User: The target is a WYL domain-containing protein from Vibrio xiamenensis: MIHSIHAKTKLLITYSDQERGKIATCECAPLDVTEYTEGNKLKIGYQFWNYDGIGRGEVLYIHPKQILAIINKNEQFCPSEFVDWIPNWILPRDWGIYS

The starting design is a 68-residue minibinder: NEERRRRKEILEALISIAKALAKEQGKNPDEIIKLLEEAVDEGEDFEVLLSLLKAFFGSNYTFYIFFQ

The predicted pose of the binder on its target:
């Protein structure tokens, strides 16, 4: 995942969608690695931009335990395709004006 | 029961992947889904199932698998 953020490589992510009770695969761009507190424990979450399917055009928030597979595509993305806010990334990256 | 649940989850995940790859390549996923289902019914292990996917869609993808 981190390498794909730096390389701007599109992914297919297969994950357990607990809200829908099924396994889903979506085309996405990796965005960030976040930290959050659940109870007293610090946990790590992944953020992805969803290109297709249900939730197209939204950020997916995926816990690492939900991830079943990651498929690296031979296709790059440009952050200008979806970044329309002033980013405040947890993980530093060189995305030019979208860093 | 745990083994059966795990095999069902693996099949569901591979079918989800097959549908996504078929959409990307403009193919009909029905044949590969049938092959995956038959292989699971025959008790084939995961490496065989993954090989079926790679044979059907090509080896141009890098797979990182977290269920097994």
């Amino acid at each position: 995942m981190i390498h794909s953020i730096h390389a701007k490589t599109k992914l297919l992510i297969t994950y357990s969608d607990q809200e829908r009770g099924k396994i889903a695969t979506c085309e996405c761009a990796p965005l960030d690695v976040t930290e959050y507190t659940e109870g007293n424990k610090l946990k790590i979450g992944y953020q992805f931009w969803n290109y297709d399917g249900i939730g197209r055009g939204e950020v997916l928030y995926i816990h690492p335990k939900q991830i079943l597979a990651i498929i690296n595509k031979n296709e790059q993305f440009c952050p200008s395709e979806f970044v329309d806010w002033i980013p405040n990334w947890i993980l530093p990256r060189d995305w030019g004006i979208y860093s | 029961n745990e083994e059966r649940r795990r095999r069902k989850e693996i099949l569901e995940a591979l079918i989800s992947i097959a549908k996504a790859l078929a959409k990307e390549q403009g193919k009909n996923p029905d044949e590969i889904i049938k092959l995956l289902e038959e292989a699971v019914d025959e008790g084939e292990d995961f490496e065989v199932l993954l090989s079926l996917l790679k044979a059907f869609f090509g080896s141009n993808y890098t797979f990182y698998i977290f269920f097994q």

Where do they meet?

Model: Mostly on the target's strands. The binder's first helix lies across target L12, T14, I23, T25 and I71, while a short binder strand and the loop after it form backbone hydrogen bonds with target L68, I70 and N72. All structures and shifts in binding here are computed predictions, not measurements.

User: In the first helix, binder E9 only grazes target I23. What does E9→I do?

Model: Predicted affinity increases, and this design becomes the current lead. I9 also just grazes target I23, so the contacts don't explain the gain, though a nonpolar side chain may suit that neighbour better than a charge.

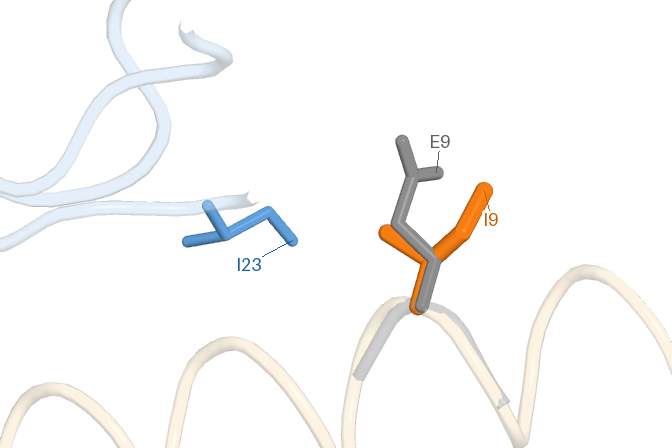
E9→I beside target I23, with the old side chain gray, the new one orange and target residues blue. The close-ups each come from a single predicted structure, whose polar contacts are dashed; the description keeps to bonds found in a majority of the models.

User: What about K19→R with Y64→Q? Helical K19 has no lasting target contact, while Y64, on the strand, rests against target I70 and pairs with its backbone.

Model: Together they increase predicted affinity, and both are kept. R19 finds no regular partner either. Q64 gives up the packing but retains the backbone bond, suggesting that strand pairing needs no ring here. Neither change can be credited alone.

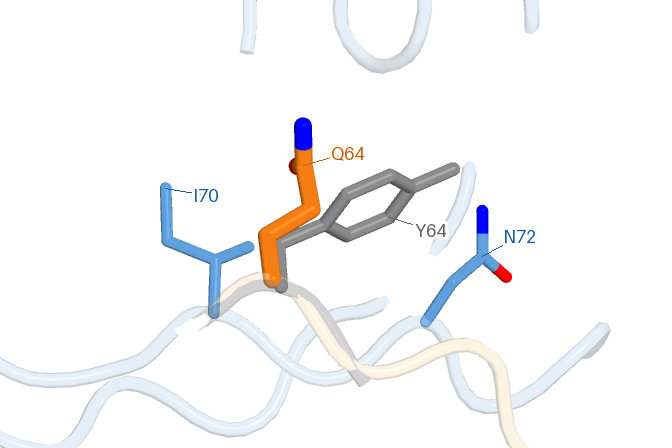
Y64→Q with target I70 and N72.

User: Binder K23, in the first helix, forms a salt bridge with target D52. How does K23→N fare?

Model: Predicted affinity is about the same, so the current lead keeps K23. The shorter, neutral asparagine loses the bridge, which apparently contributes little, as is common for charge pairs exposed to water.

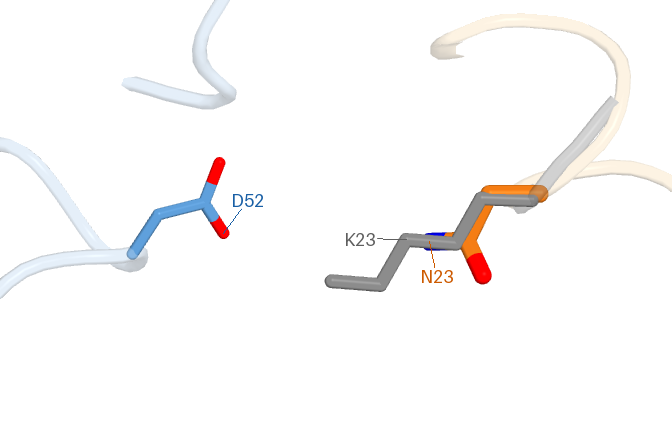
K23→N with target D52.

User: On the same helix, L21 sits against target L12. What happens with L21→I?

Model: Predicted affinity decreases, and L21 stays. Isoleucine only brushes target L12. It branches closer to the backbone than leucine, so it probably puts its bulk where it cannot pack as well.

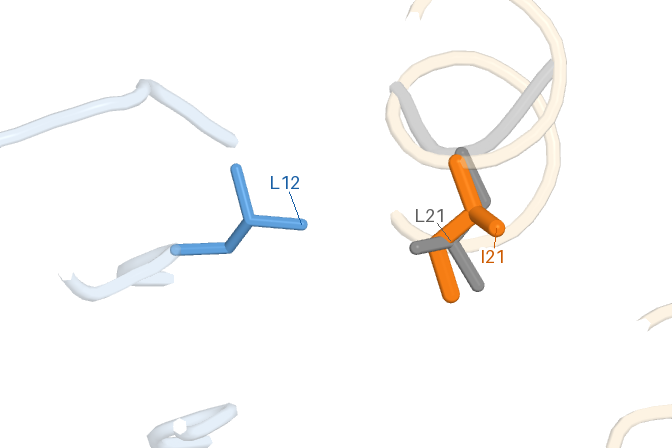
L21→I with target L12.

User: And F66→L? In the loop after the binder's strand, F66 contacts target I67, L68, A69 and I70, with a backbone bond to L68.

Model: That decreases predicted affinity and is not kept. L66 preserves the backbone bond and most of the packing but loses target A69. The broad phenyl ring likely covers this nonpolar patch more fully.

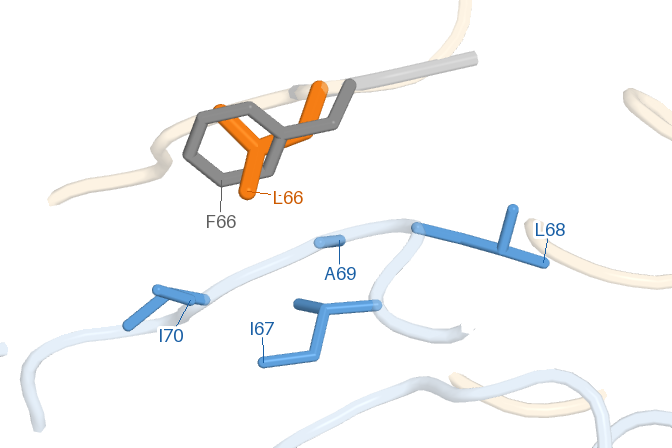
F66→L with target I67, L68, A69 and I70.

User: Binder Y61, in the loop before the strand, leans on target I71. What does Y61→L give?

Model: A large decrease in predicted affinity, so Y61 remains. L61 makes no consistent target contact. Binder E12 also loses its hydrogen bond to the target I23 backbone, and binder E24 comes near the like-charged target E27. The tyrosine may therefore help seat the whole binder.

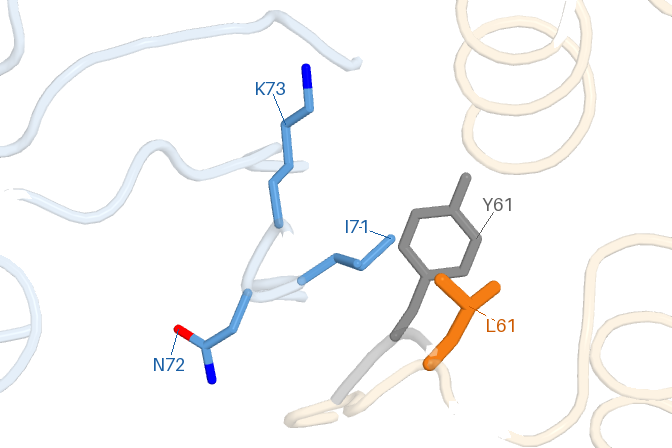
Y61→L with target I71, N72 and K73.

User: I17, in the binder's first helix, nestles against target T14 and I71. What about I17→L?

Model: Predicted affinity decreases sharply, and the change is dropped. The binder can no longer be placed reliably, so there are no new contacts to read. Since the two residues are equal in size and both nonpolar, isoleucine's shape probably matters.

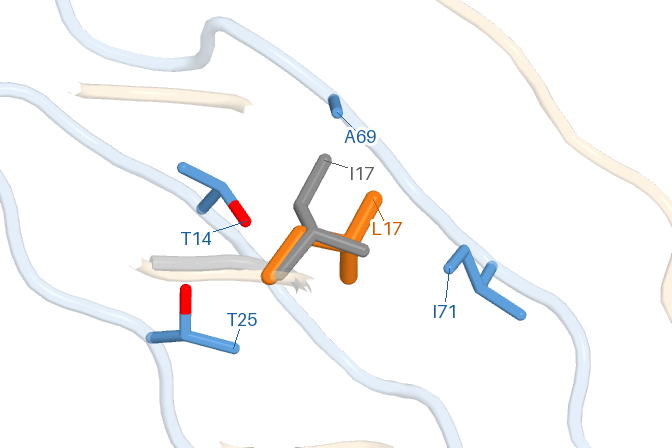
I17→L with target T14, T25, A69 and I71.

User: Suppose I17→T comes with K23→A and I65→D. I17 and K23 have the contacts already described, and I65, on the binder's strand, skims target L68 and A69.

Model: Predicted affinity decreases, and none is kept. The binder docks differently: T17 hydrogen-bonds to target Y46 and touches P64, while A23 has no stable partner. D65 bonds to the backbones of target M1 and N72 and lies against I70, I71 and N72. Losing I17's nonpolar bulk could undo the original fit, but the other changes may share the blame.

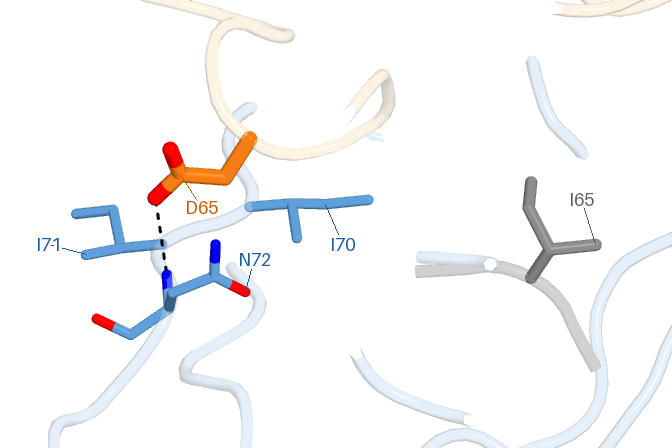
I65→D with target I70, I71 and N72, the old binder overlaid on the new pose.

User: L49, in the binder's third helix, has no persistent target contact. What comes of L49→Y?

Model: Predicted affinity increases, making this the current lead. Y49 has no persistent contact either, and the bridge from binder K23 to target D52 disappears. The contacts don't explain the gain; an effect on the binder's own fold is possible.

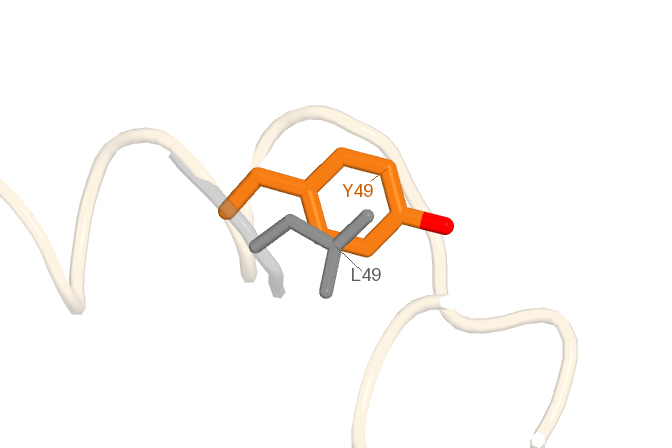
L49→Y, with no target residue near enough to draw.

User: What about S16→D, A20→E and L21→R in the first helix? S16 hydrogen-bonds to the side chain and backbone of target T25, A20 rests on that same threonine, and L21 meets target L12.

Model: Predicted affinity decreases greatly, so the current lead stands. No trustworthy binding arrangement emerges. Larger, charged side chains probably crowd this close-fitting face and are costly to pull out of water, though their separate effects are unknown.

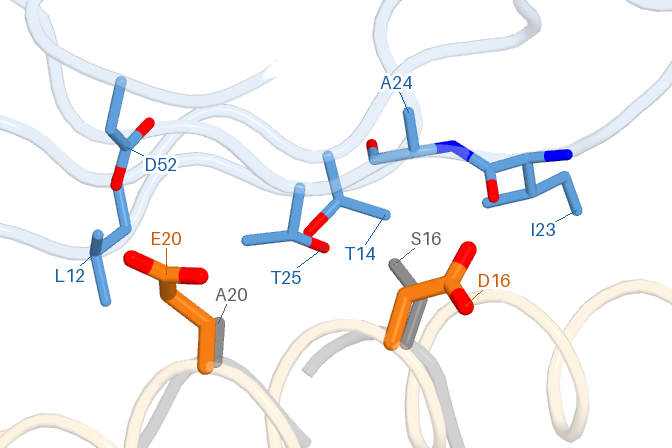
S16→D and A20→E, overlaid on the earlier design's pose, with target L12, T14, I23, A24, T25 and D52.

User: How about E24→K with F66→W? Helical E24 touches and salt-bridges target K73 but lies near the acidic E27 and E75. F66 covers target I67 through I70.

Model: There is a steep decrease in predicted affinity, and both are discarded. K24 bridges to target E27 but now sits near the positive K73. W66 keeps the backbone bond to target L68 yet packs only against A69. Tryptophan may be too bulky for the patch, and the charge reversal may also contribute.

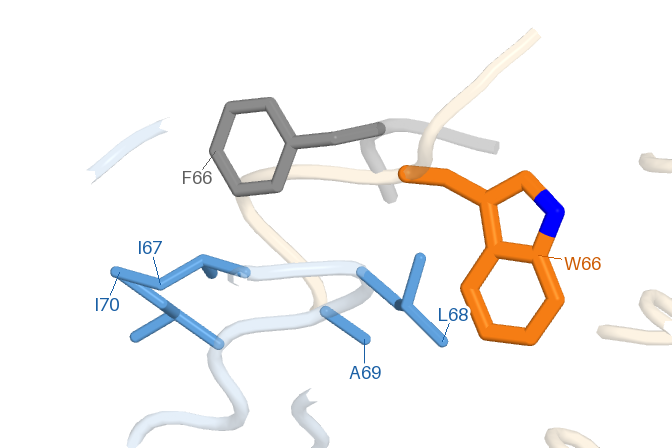
F66→W with target I67, L68, A69 and I70.

User: And S16→Y with I65→L? S16 hydrogen-bonds to target T25, and I65 lightly touches target L68 and A69.

Model: Predicted affinity decreases markedly, and neither is carried forward. The binder has no dependable placement. A plausible cause is that tyrosine cannot fit where the small serine approaches target T25, though this pair alone cannot show that.

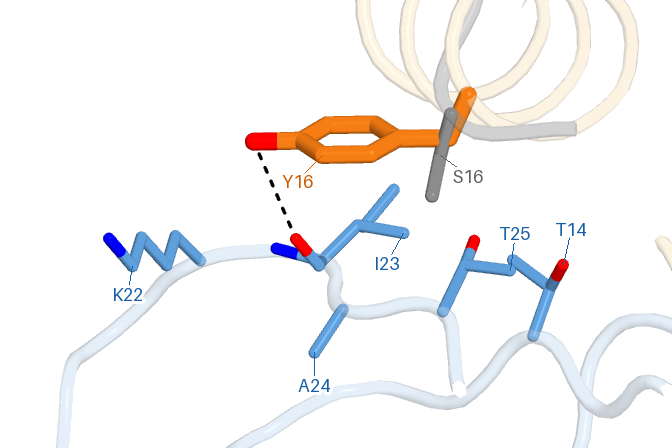
S16→Y with target T14, K22, I23, A24 and T25.

User: What does I65→L do alone, at that glancing contact with target L68 and A69?

Model: Predicted affinity is essentially unchanged, so the current lead retains I65. L65 touches the same residues just as lightly. That points to S16→Y as the main problem in the previous design.

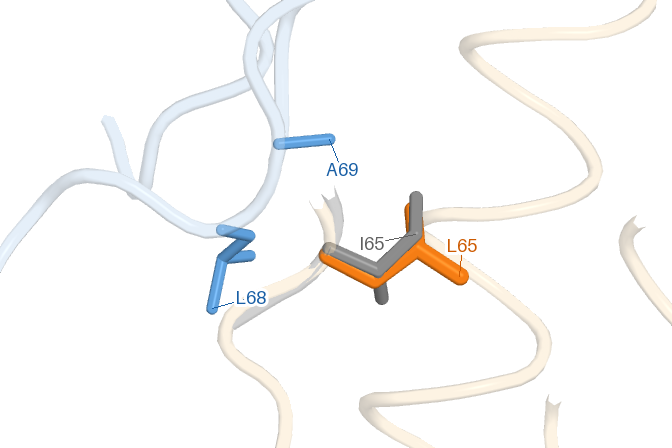
I65→L with target L68 and A69.

User: Consider I9→L, E12→F and Q64→Y. I9 grazes target I23, E12 lies against it and hydrogen-bonds to its backbone, and Q64 pairs with target I70.

Model: This set decreases predicted affinity and is left behind. L9 skims target I23 and L68, and Y64 regains its packing on target I70. However, F12 loses the hydrogen bond and hardly reaches target I23, and binder A13 stops packing there too. A looser hold around that residue may be responsible, but no change is isolated.

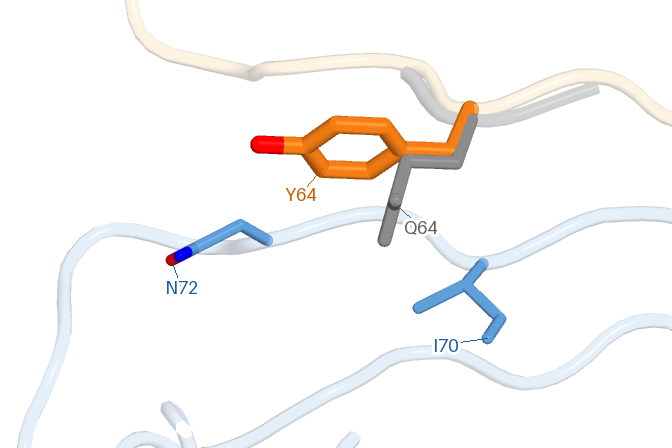
Q64→Y with target I70 and N72.

User: What follows from E12→R, I65→M and F66→Q? E12 holds target I23, I65 brushes target L68 and A69, and F66 spans target I67 through I70.

Model: Predicted affinity decreases substantially, and the current lead is unaltered. R12 still lies on target I23 but bonds to the G21 backbone instead, while binder A13 shifts from target I23 to L68. M65 remains peripheral. Q66 keeps its backbone bond but loses target A69 and I70. A polar side chain likely suits that patch poorly, although its share of the loss is uncertain.

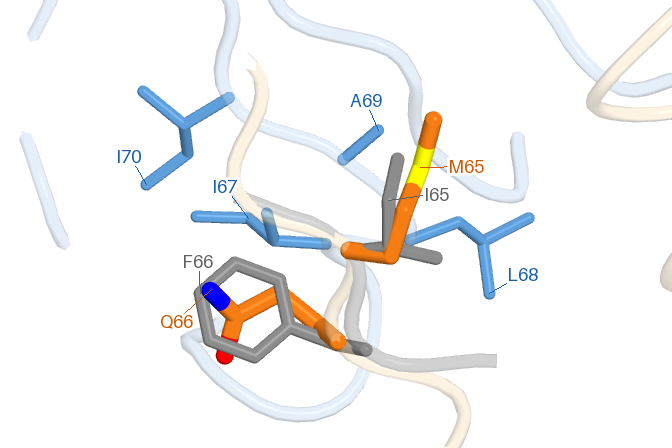
F66→Q and I65→M with target I67, L68, A69 and I70.

User: What about E2→F, E37→R and I65→L? E2 and E37, in the first and second helices, lack regular target contacts, and I65 just reaches target L68 and A69.

Model: Predicted affinity increases, and all three are kept. F2 and R37 gain no regular partners, L65 stays in light contact, and binder A13 now also packs against target L68. Since I65→L alone made little difference, the other changes or the combination probably act indirectly.

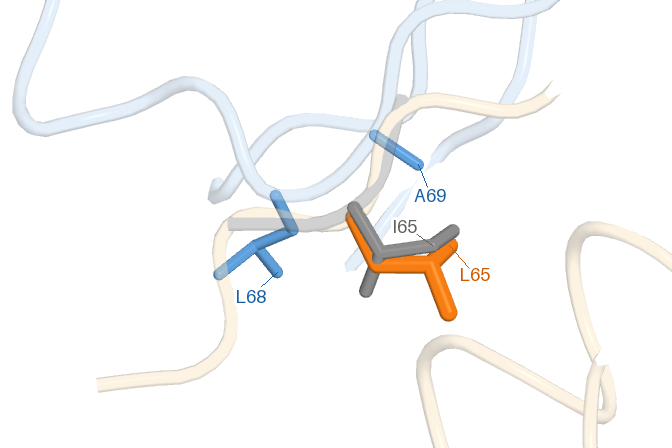
I65→L beside target L68 and A69.

User: Which design is best overall, and what does this target want?

Model: The design just described, whose predicted affinity is far above the start's and whose interface is modelled with confidence. It carries E2→F, E9→I, K19→R, E37→R, L49→Y, Y64→Q and I65→L: NFERRRRKIILEALISIARALAKEQGKNPDEIIKLLREAVDEGEDFEVYLSLLKAFFGSNYTFQLFFQ

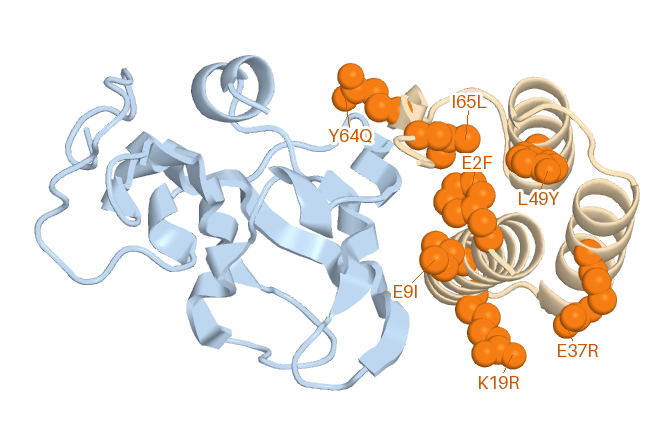
The final complex, with the target pale blue, the binder pale orange and side chains that differ from the start as orange spheres.

The predictions favor a closely fitted helix beside a paired strand. On the binder's helix, that means a small hydrogen-bonding S16 at target T25, isoleucine at 17 against target T14 and I71, and leucine at 21 against target L12. A small A20 and the bond from E12 to target I23 also look worth keeping, though both were changed only in combinations.

Binder T62, Q64 and F66 pair with the target's backbone, and the predictions favor aromatic rings flanking the strand: Y61 on target I71, and F66 across target I67 through I70. They disfavor bulk or charge near target T25, and even conservative swaps at binder 17, 21 and 66. Binder 23 and 65 are more forgiving, and the predicted gains come from designs that alter the margins or more distant positions while preserving this core.